User: A methionine on a short helix stands out at this site on HPr, a phosphocarrier protein from Collinsella. The binder is a nanobody, and both chains are numbered sequentially, without antibody numbering.

Target: MYSKTTTIVNASGLHARPAAVFAKQAGAYESKVTIRNITKASSALDATSMLSIMMLAAKQGDEVEIAAEGADEEKAVDELVQLLEDGCGE

Starting binder: EVQLVESGGGLVQTGGSLRLSCTASGSISGFNPMGWYRQVPGTQYELVAGIIGSSPTQYEDSVKGRFTISRDNAKNTLYLQMNSLKPEDTGMYYCAGYFRRTKLDSWGQGTQVTVSS

Co-folded model of the target and the binder:
């Protein structure tokens, strides 16, 4: 298992569009990927689920944790953290 | 394939109440988490209320204290009780859930809620 934390940069948080972008990329890895909202003390949810990502209610400035377990776990976490820091294409 | 179907939308005056229901063609117990999402015309989808198991987890700030999410696995139904409705609550309301067996999101077709002044 490998994990990192990062801060949400999107002005409107992880709403529908960035959630969809993140979920799509999270599904491209062999590893099982989860995300949780540390600031709101959420449970970890499947990062490939757009509705679950939206349910985190992650707002700008919230800290989230990306975790992965599998053969490509380090690549998955590092790239997904970068995607969040880039604003998921926003 | 398990489908979700919403009902209970309609036209209501400001201050009124509606109860939305969401039923599954299979067992709703296979979905976790579940939630209600809405789209006001010209906007993106937003989370209204979420539930993990039988425990509500999140409410959109603008609906806190007015809306209640609940699920009844025995009746195969997810509910959204909507009280003290405002014109800003007008939109298409979607039931959605993560189906654990297939690891896929399922979304209903939506039910229209219109709140008049």
């Amino acid at each position: 298992m490998y994990s990192k934390t990062t801060t949400i940069v999107n002005a409107s948080g992880l709403h529908a569009r960035p959630a969809a972008v993140f979920a799509k990329q999270a599904g491209a890895y062999e590893s099982k990927v989860t995300i949780r909202n540390i600031t709101k003390a959420s449970s970890a949810l499947d990062a490939t689920s757009m509705l679950s990502i939206m349910m985190l209610a992650a707002k700008q400035g919230d800290e989230v944790e990306i975790a992965a377990e599998g053969a490509d776990e380090e690549k998955a976490v590092d790239e997904l953290v970068q995607l969040l820091e880039d604003g998921c294409g926003e | 394939e398990v489908q979700l179907v919403e009902s209970g939308g309609g036209l209501v005056q400001t201050g009124g109440s509606l109860r939305l229901s969401c039923t599954a063609s299979g067992s709703i117990s296979g979905f976790n988490p579940m939630g209600w999402y809405r789209q006001v015309p010209g906007t993106q989808y937003e989370l209204v209320a979420g539930i993990i198991g039988s425990s509500p987890t999140q409410y959109e700030d603008s609906v806190k204290g007015r809306f209640t999410i609940s699920r009844d696995n025995a009746k195969n139904t997810l509910y959204l009780q909507m009280n003290s409705l405002k014109p800003e609550d007008t939109g298409m309301y979607y039931c959605a859930g993560y189906f654990r067996r297939t690891k896929l999101d399922s979304w209903g077709q939506g039910t229209q809620v219109t709140v008049s002044s």

How do they meet?

Expert: That methionine, target M55, lies against binder P33 and L47. Nearby, binder Y37 packs against target L51 and M54, while CDR3 reaches target D46 and S49. Every structure and binding verdict here is computed, not measured. Each step is compared with the parent, the best design so far.

User: Binder P56, in CDR2, has no steady target contact. How does P56->N alter the interaction?

Expert: The predicted interaction is enhanced, and N56 is kept. It hydrogen-bonds to the backbone of target K40 and A41, probably because asparagine offers donors that proline lacks.

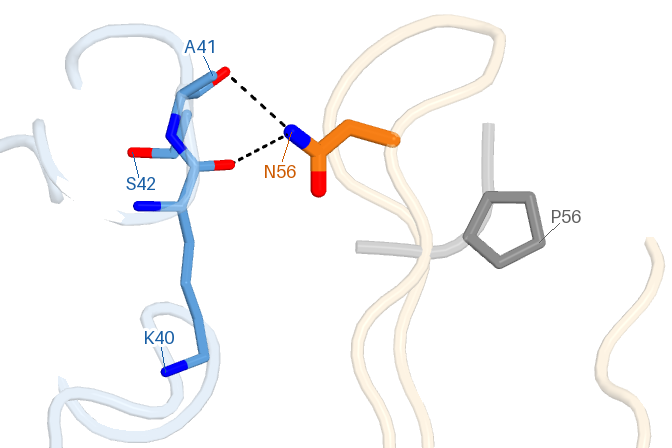
P56->N by target K40, A41 and S42, with the old binder overlaid on the new pose, old side chain gray, new orange and target residues blue. The close-ups each come from a single predicted structure, whose polar contacts are dashed; the discussion ignores those that don't recur across predictions.

User: Binder G35, in CDR1, grazes target M55. Does binding drop with G35->F?

Expert: Yes, predicted binding drops sharply, and no reliable pose emerges. The ring probably fills space the target needs.

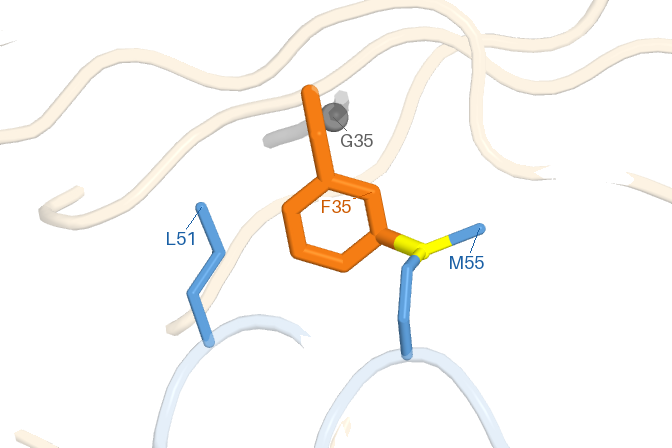
G35->F near target L51 and M55.

User: In CDR1, P33 packs against target L45, S52 and M55, while M34 only brushes M55. Do P33->V and M34->I improve or spoil binding?

Expert: They improve it in the prediction, and both join the parent. Their contacts stay the same, but binder A96 now meets target L51, and binder Q58 bonds to target M55's backbone. The branched side chains may settle the loop, though neither earns separate credit.

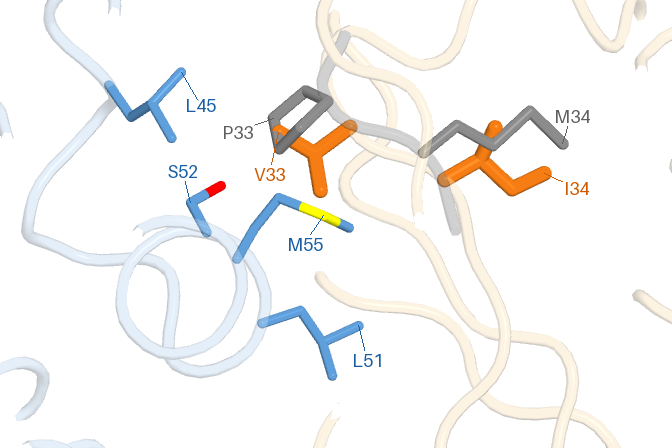
P33->V and M34->I with target L45, L51, S52 and M55.

User: Binder I34 also just brushes target M55. Does I34->L strengthen, weaken or preserve binding?

Expert: Preserves it, by this estimate, so the parent stands. Leucine makes equally little contact, suggesting that either isomer fits.

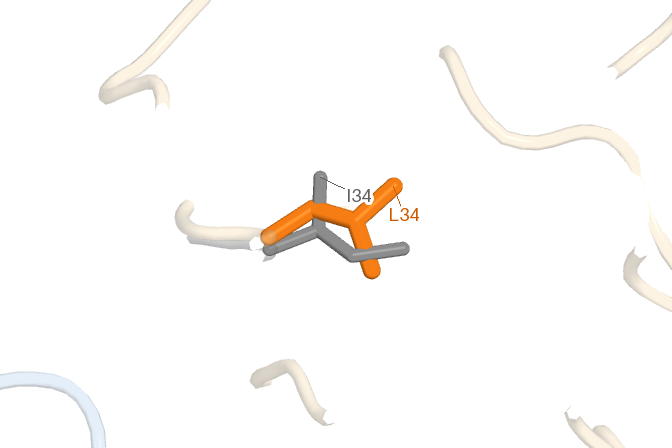
I34->L, with no target residue close enough to draw.

User: Binder L104, in CDR3, makes no lasting target contact. What does L104->K do to the interaction?

Expert: It leaves the modelled interaction about the same and is not kept. Lysine makes no steady contact either, which probably explains why its charge is tolerated.

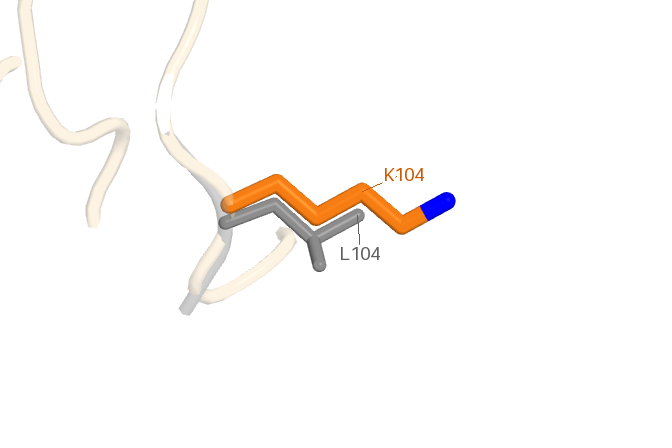
L104->K, with no target residue within drawing range.

User: Binder G50, in CDR2, grazes target M55. Binder Y98, in CDR3, hydrogen-bonds to target D46 and packs against it and S49. Does binding fall with G50->I and Y98->F?

Expert: Yes, steeply in the prediction, leaving no trustworthy pose. Isoleucine may crowd target M55, and phenylalanine lacks the hydroxyl for target D46. Either could be responsible.

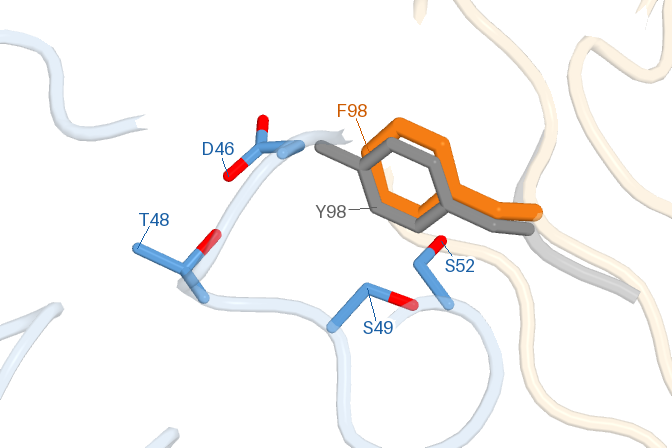
Y98->F overlaid on the parent's pose, near target D46 and S49.

User: Binder Q58 bonds to target M55's backbone and rests on target A57, while binder Y98 holds target D46. Do Q58->K and Y98->E help or hurt?

Expert: They are predicted to hurt badly. K58 keeps only glancing contacts. E98 gains a hydrogen bond to target S52 but brings negative charge beside target D46, so repulsion plausibly adds to the loss of Q58's contacts.

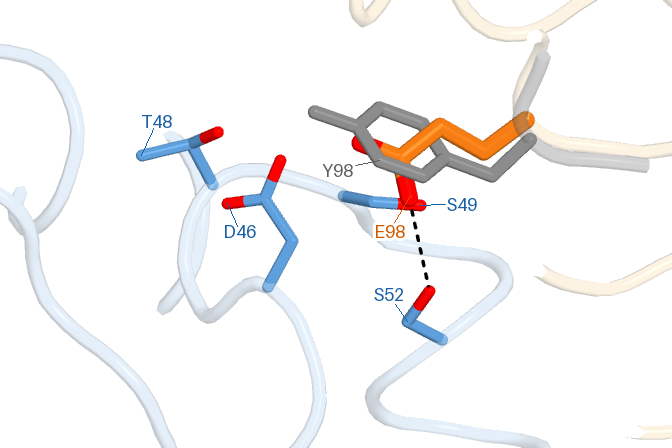
Y98->E with target D46, S49 and S52.

User: Binder D105, in CDR3, hydrogen-bonds to target S49 and the backbone of M50 and L51. Binder I34 skims target M55. What is your estimate for I34->A with D105->N?

Expert: Binding weakens, by this estimate. N105 keeps the bond to target S49 but loses those to the backbone. A carboxylate probably suits the exposed NH groups at the start of this helix better than an amide does. A34 still skims the target, yet could contribute by loosening the binder's core.

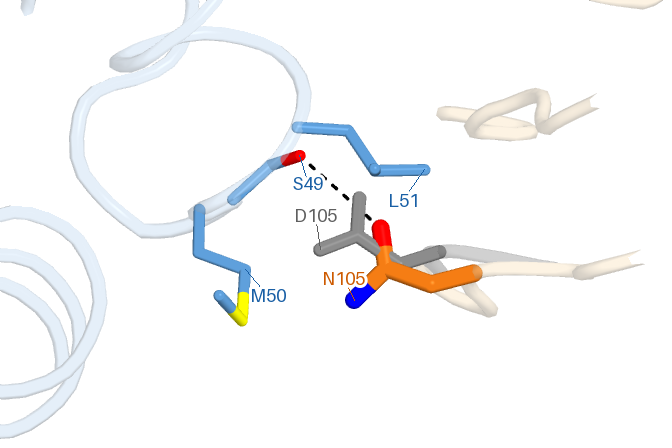
D105->N beside target S49, M50 and L51.

User: Binder G50 has only slight contact with target M55. How does G50->E change the interaction?

Expert: The predicted interaction is greatly diminished, with no dependable pose. Here the substitution acts alone, suggesting little room for bulk or charge against this hydrophobic patch.

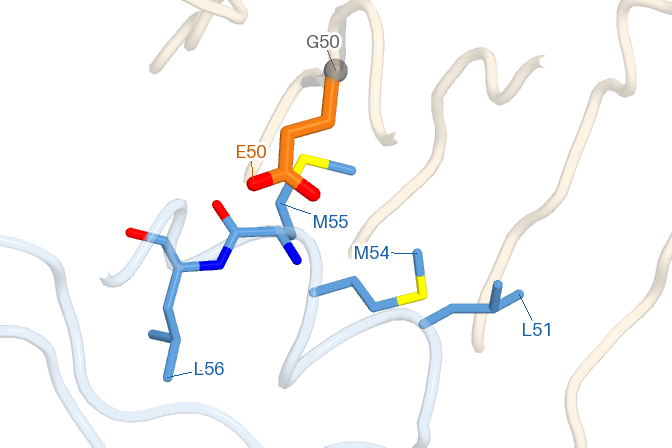
G50->E overlaid on the parent's pose, near target L51, M54 and M55.

User: Binder G97 grazes target L51, and binder Y98 lies against target D46 and S49. Does binding drop with G97->N and Y98->L?

Expert: Yes, predicted binding plunges, and no convincing pose forms. Asparagine may crowd target L51, while leucine cannot hydrogen-bond through its side chain. Their effects cannot be separated.

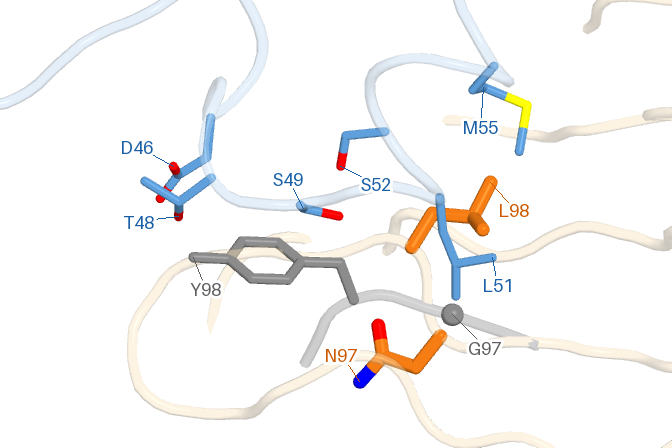
G97->N and Y98->L overlaid on the parent's pose, near target D46, S49 and L51.

User: Binder I52, in CDR2, packs against target L45 and M55, and binder D105 bonds to target S49, M50 and L51. Do I52->T and D105->S improve or spoil binding?

Expert: They spoil it in the model. T52 merely brushes target S43 and L45, and S105 only skims target L51. Both seem too short to replace the lost contacts.

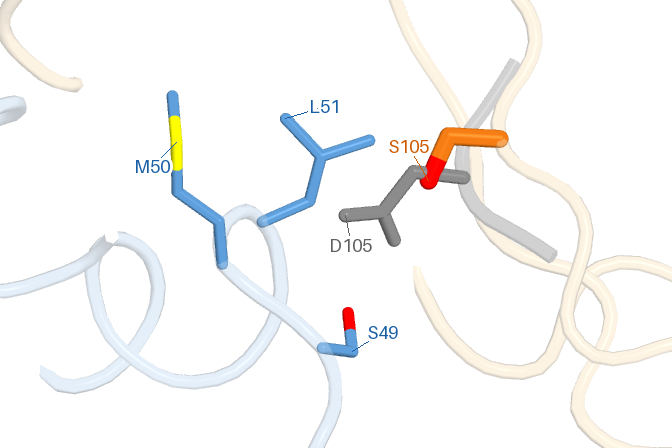
D105->S beside target S49, M50 and L51.

User: From that same bonded position, does D105->Y alone strengthen, weaken or preserve binding?

Expert: Weakens it greatly, by this estimate. Tyrosine packs against target L51 but loses aspartate's hydrogen bonds, which the ring apparently cannot compensate for.

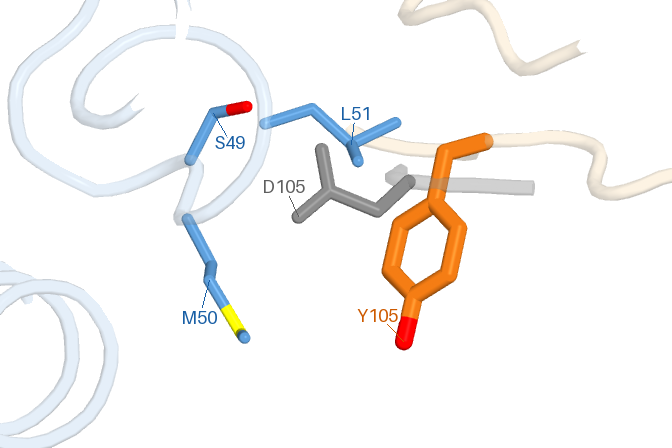
D105->Y with target S49, M50 and L51.

User: Binder I51 skims target M55, and binder I52 rests on target L45 and M55. How do I51->Y and I52->Q alter the interaction?

Expert: The predicted interaction is enhanced, and both are carried forward. Q52 retains that packing, reaches target S42 and S43, and hydrogen-bonds to S43's side chain and backbone. Binder N56 now bonds to target S43 too. Glutamine's length and polar tip seem to suit this loop. Y51 hardly contacts the target, but an indirect contribution remains possible.

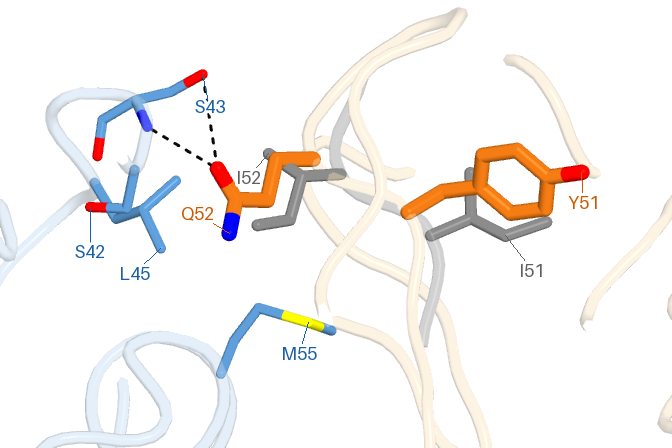
I51->Y and I52->Q with target S42, S43, L45 and M55.

User: Binder A96 packs against target L51, and binder Y98 still bonds to target D46. Does binding fall with A96->Y and Y98->N?

Expert: Yes, predicted binding falls a long way. Y96 keeps that packing and bonds to target S49, but N98 makes only faint contact, and binder Q44 and Y45 lose hydrogen bonds to target A16. Added bulk may shift the pose, and asparagine may be too short.

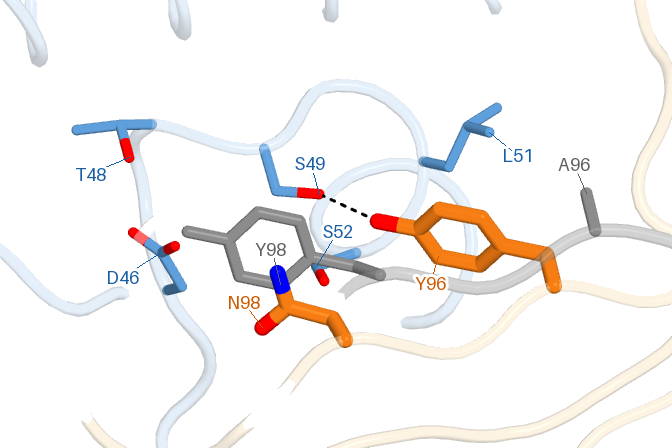
A96->Y and Y98->N with target D46, S49 and L51.

User: Binder G50 sits by target M55, and binder N56 bonds to target S43. Do G50->I and N56->D help or hurt?

Expert: They hurt severely in the prediction, and no reliable pose is found. Crowding at binder position 50 would fit the earlier substitutions there, though aspartate may share the blame.

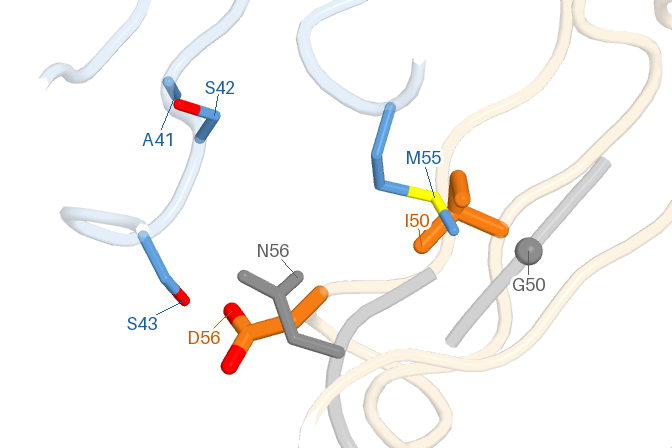
G50->I and N56->D overlaid on the parent's pose, near target S43 and M55.

User: Binder V33 nestles against target L45, L51, S52 and M55, while binder I34 brushes M55. What is your estimate for V33->Y with I34->V?

Expert: Binding weakens greatly, by this estimate. Y33 bonds to target D46's backbone but loses target L51 and M55, while V34 stays peripheral. The ring is probably too large for valine's niche, although its effect is not isolated.

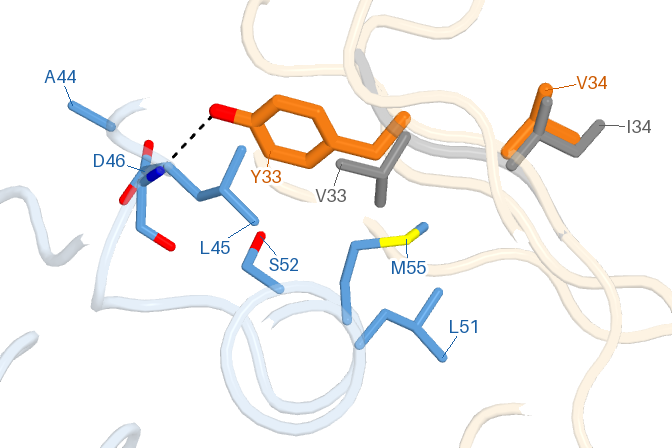
V33->Y and I34->V with target L45, D46, L51 and M55.

User: Binder N56 bonds to target S43. In this parent, D105 bonds to target S49 and packs against L51. How do N56->G and D105->Y change the interaction?

Expert: The predicted interaction is diminished, so the parent stays. G56 has no steady contact. Y105 packs against target S49 and L51 and bonds to M50's backbone, but loses the bond to S49. Both lost hydrogen bonds plausibly matter.

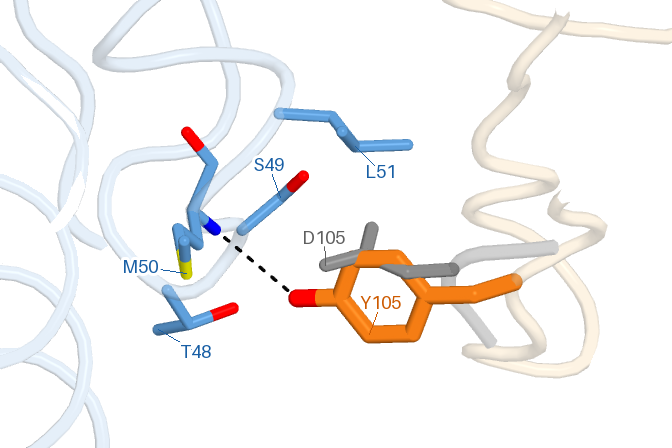
D105->Y near target T48, S49, M50 and L51.

User: Which design comes out best?

Expert: The one carrying P33->V, M34->I, I51->Y, I52->Q and P56->N. It is predicted to bind far better than the start, with a confidently modelled interface.

Final binder: EVQLVESGGGLVQTGGSLRLSCTASGSISGFNVIGWYRQVPGTQYELVAGYQGSSNTQYEDSVKGRFTISRDNAKNTLYLQMNSLKPEDTGMYYCAGYFRRTKLDSWGQGTQVTVSS

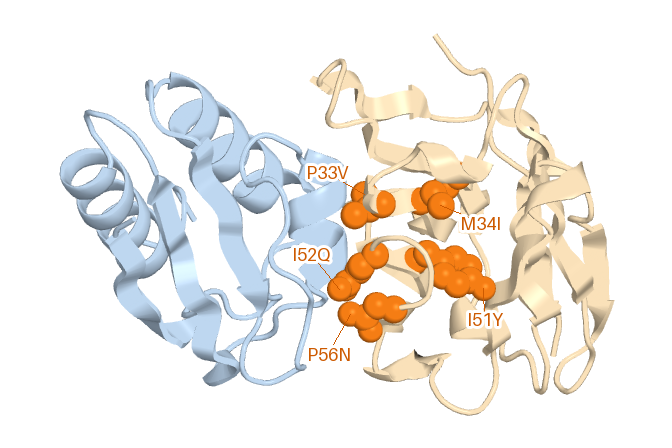
The final complex, with the target pale blue, the binder pale orange and side chains differing from the start as orange spheres.

User: What does this target want from a binder?

Expert: The predictions favor close packing around target L45, L51, M54 and M55, bordered by hydrogen bonds. On the binder, that means compact V33 and A96 alongside Y37, L47, Q58 and W107, with glycines at 35 and 50, and perhaps 97, leaving room.

At the rim, they favor binder amides Q52 and N56 for target S43, and binder D105 for target S49. Binder Y98 appears suited to target D46, though it never changes alone. In the framework, binder Q44 and Y45 hold the backbone around target A16, while binder E60 and D61 form salt bridges with target K59 and K40, respectively.

Binder position 34 tolerates leucine, and 104 tolerates lysine. The predictions argue against filling the glycine spaces, putting large rings at binder positions 33 or 96, placing negative charge beside target D46, or giving up the binder's aspartate at 105.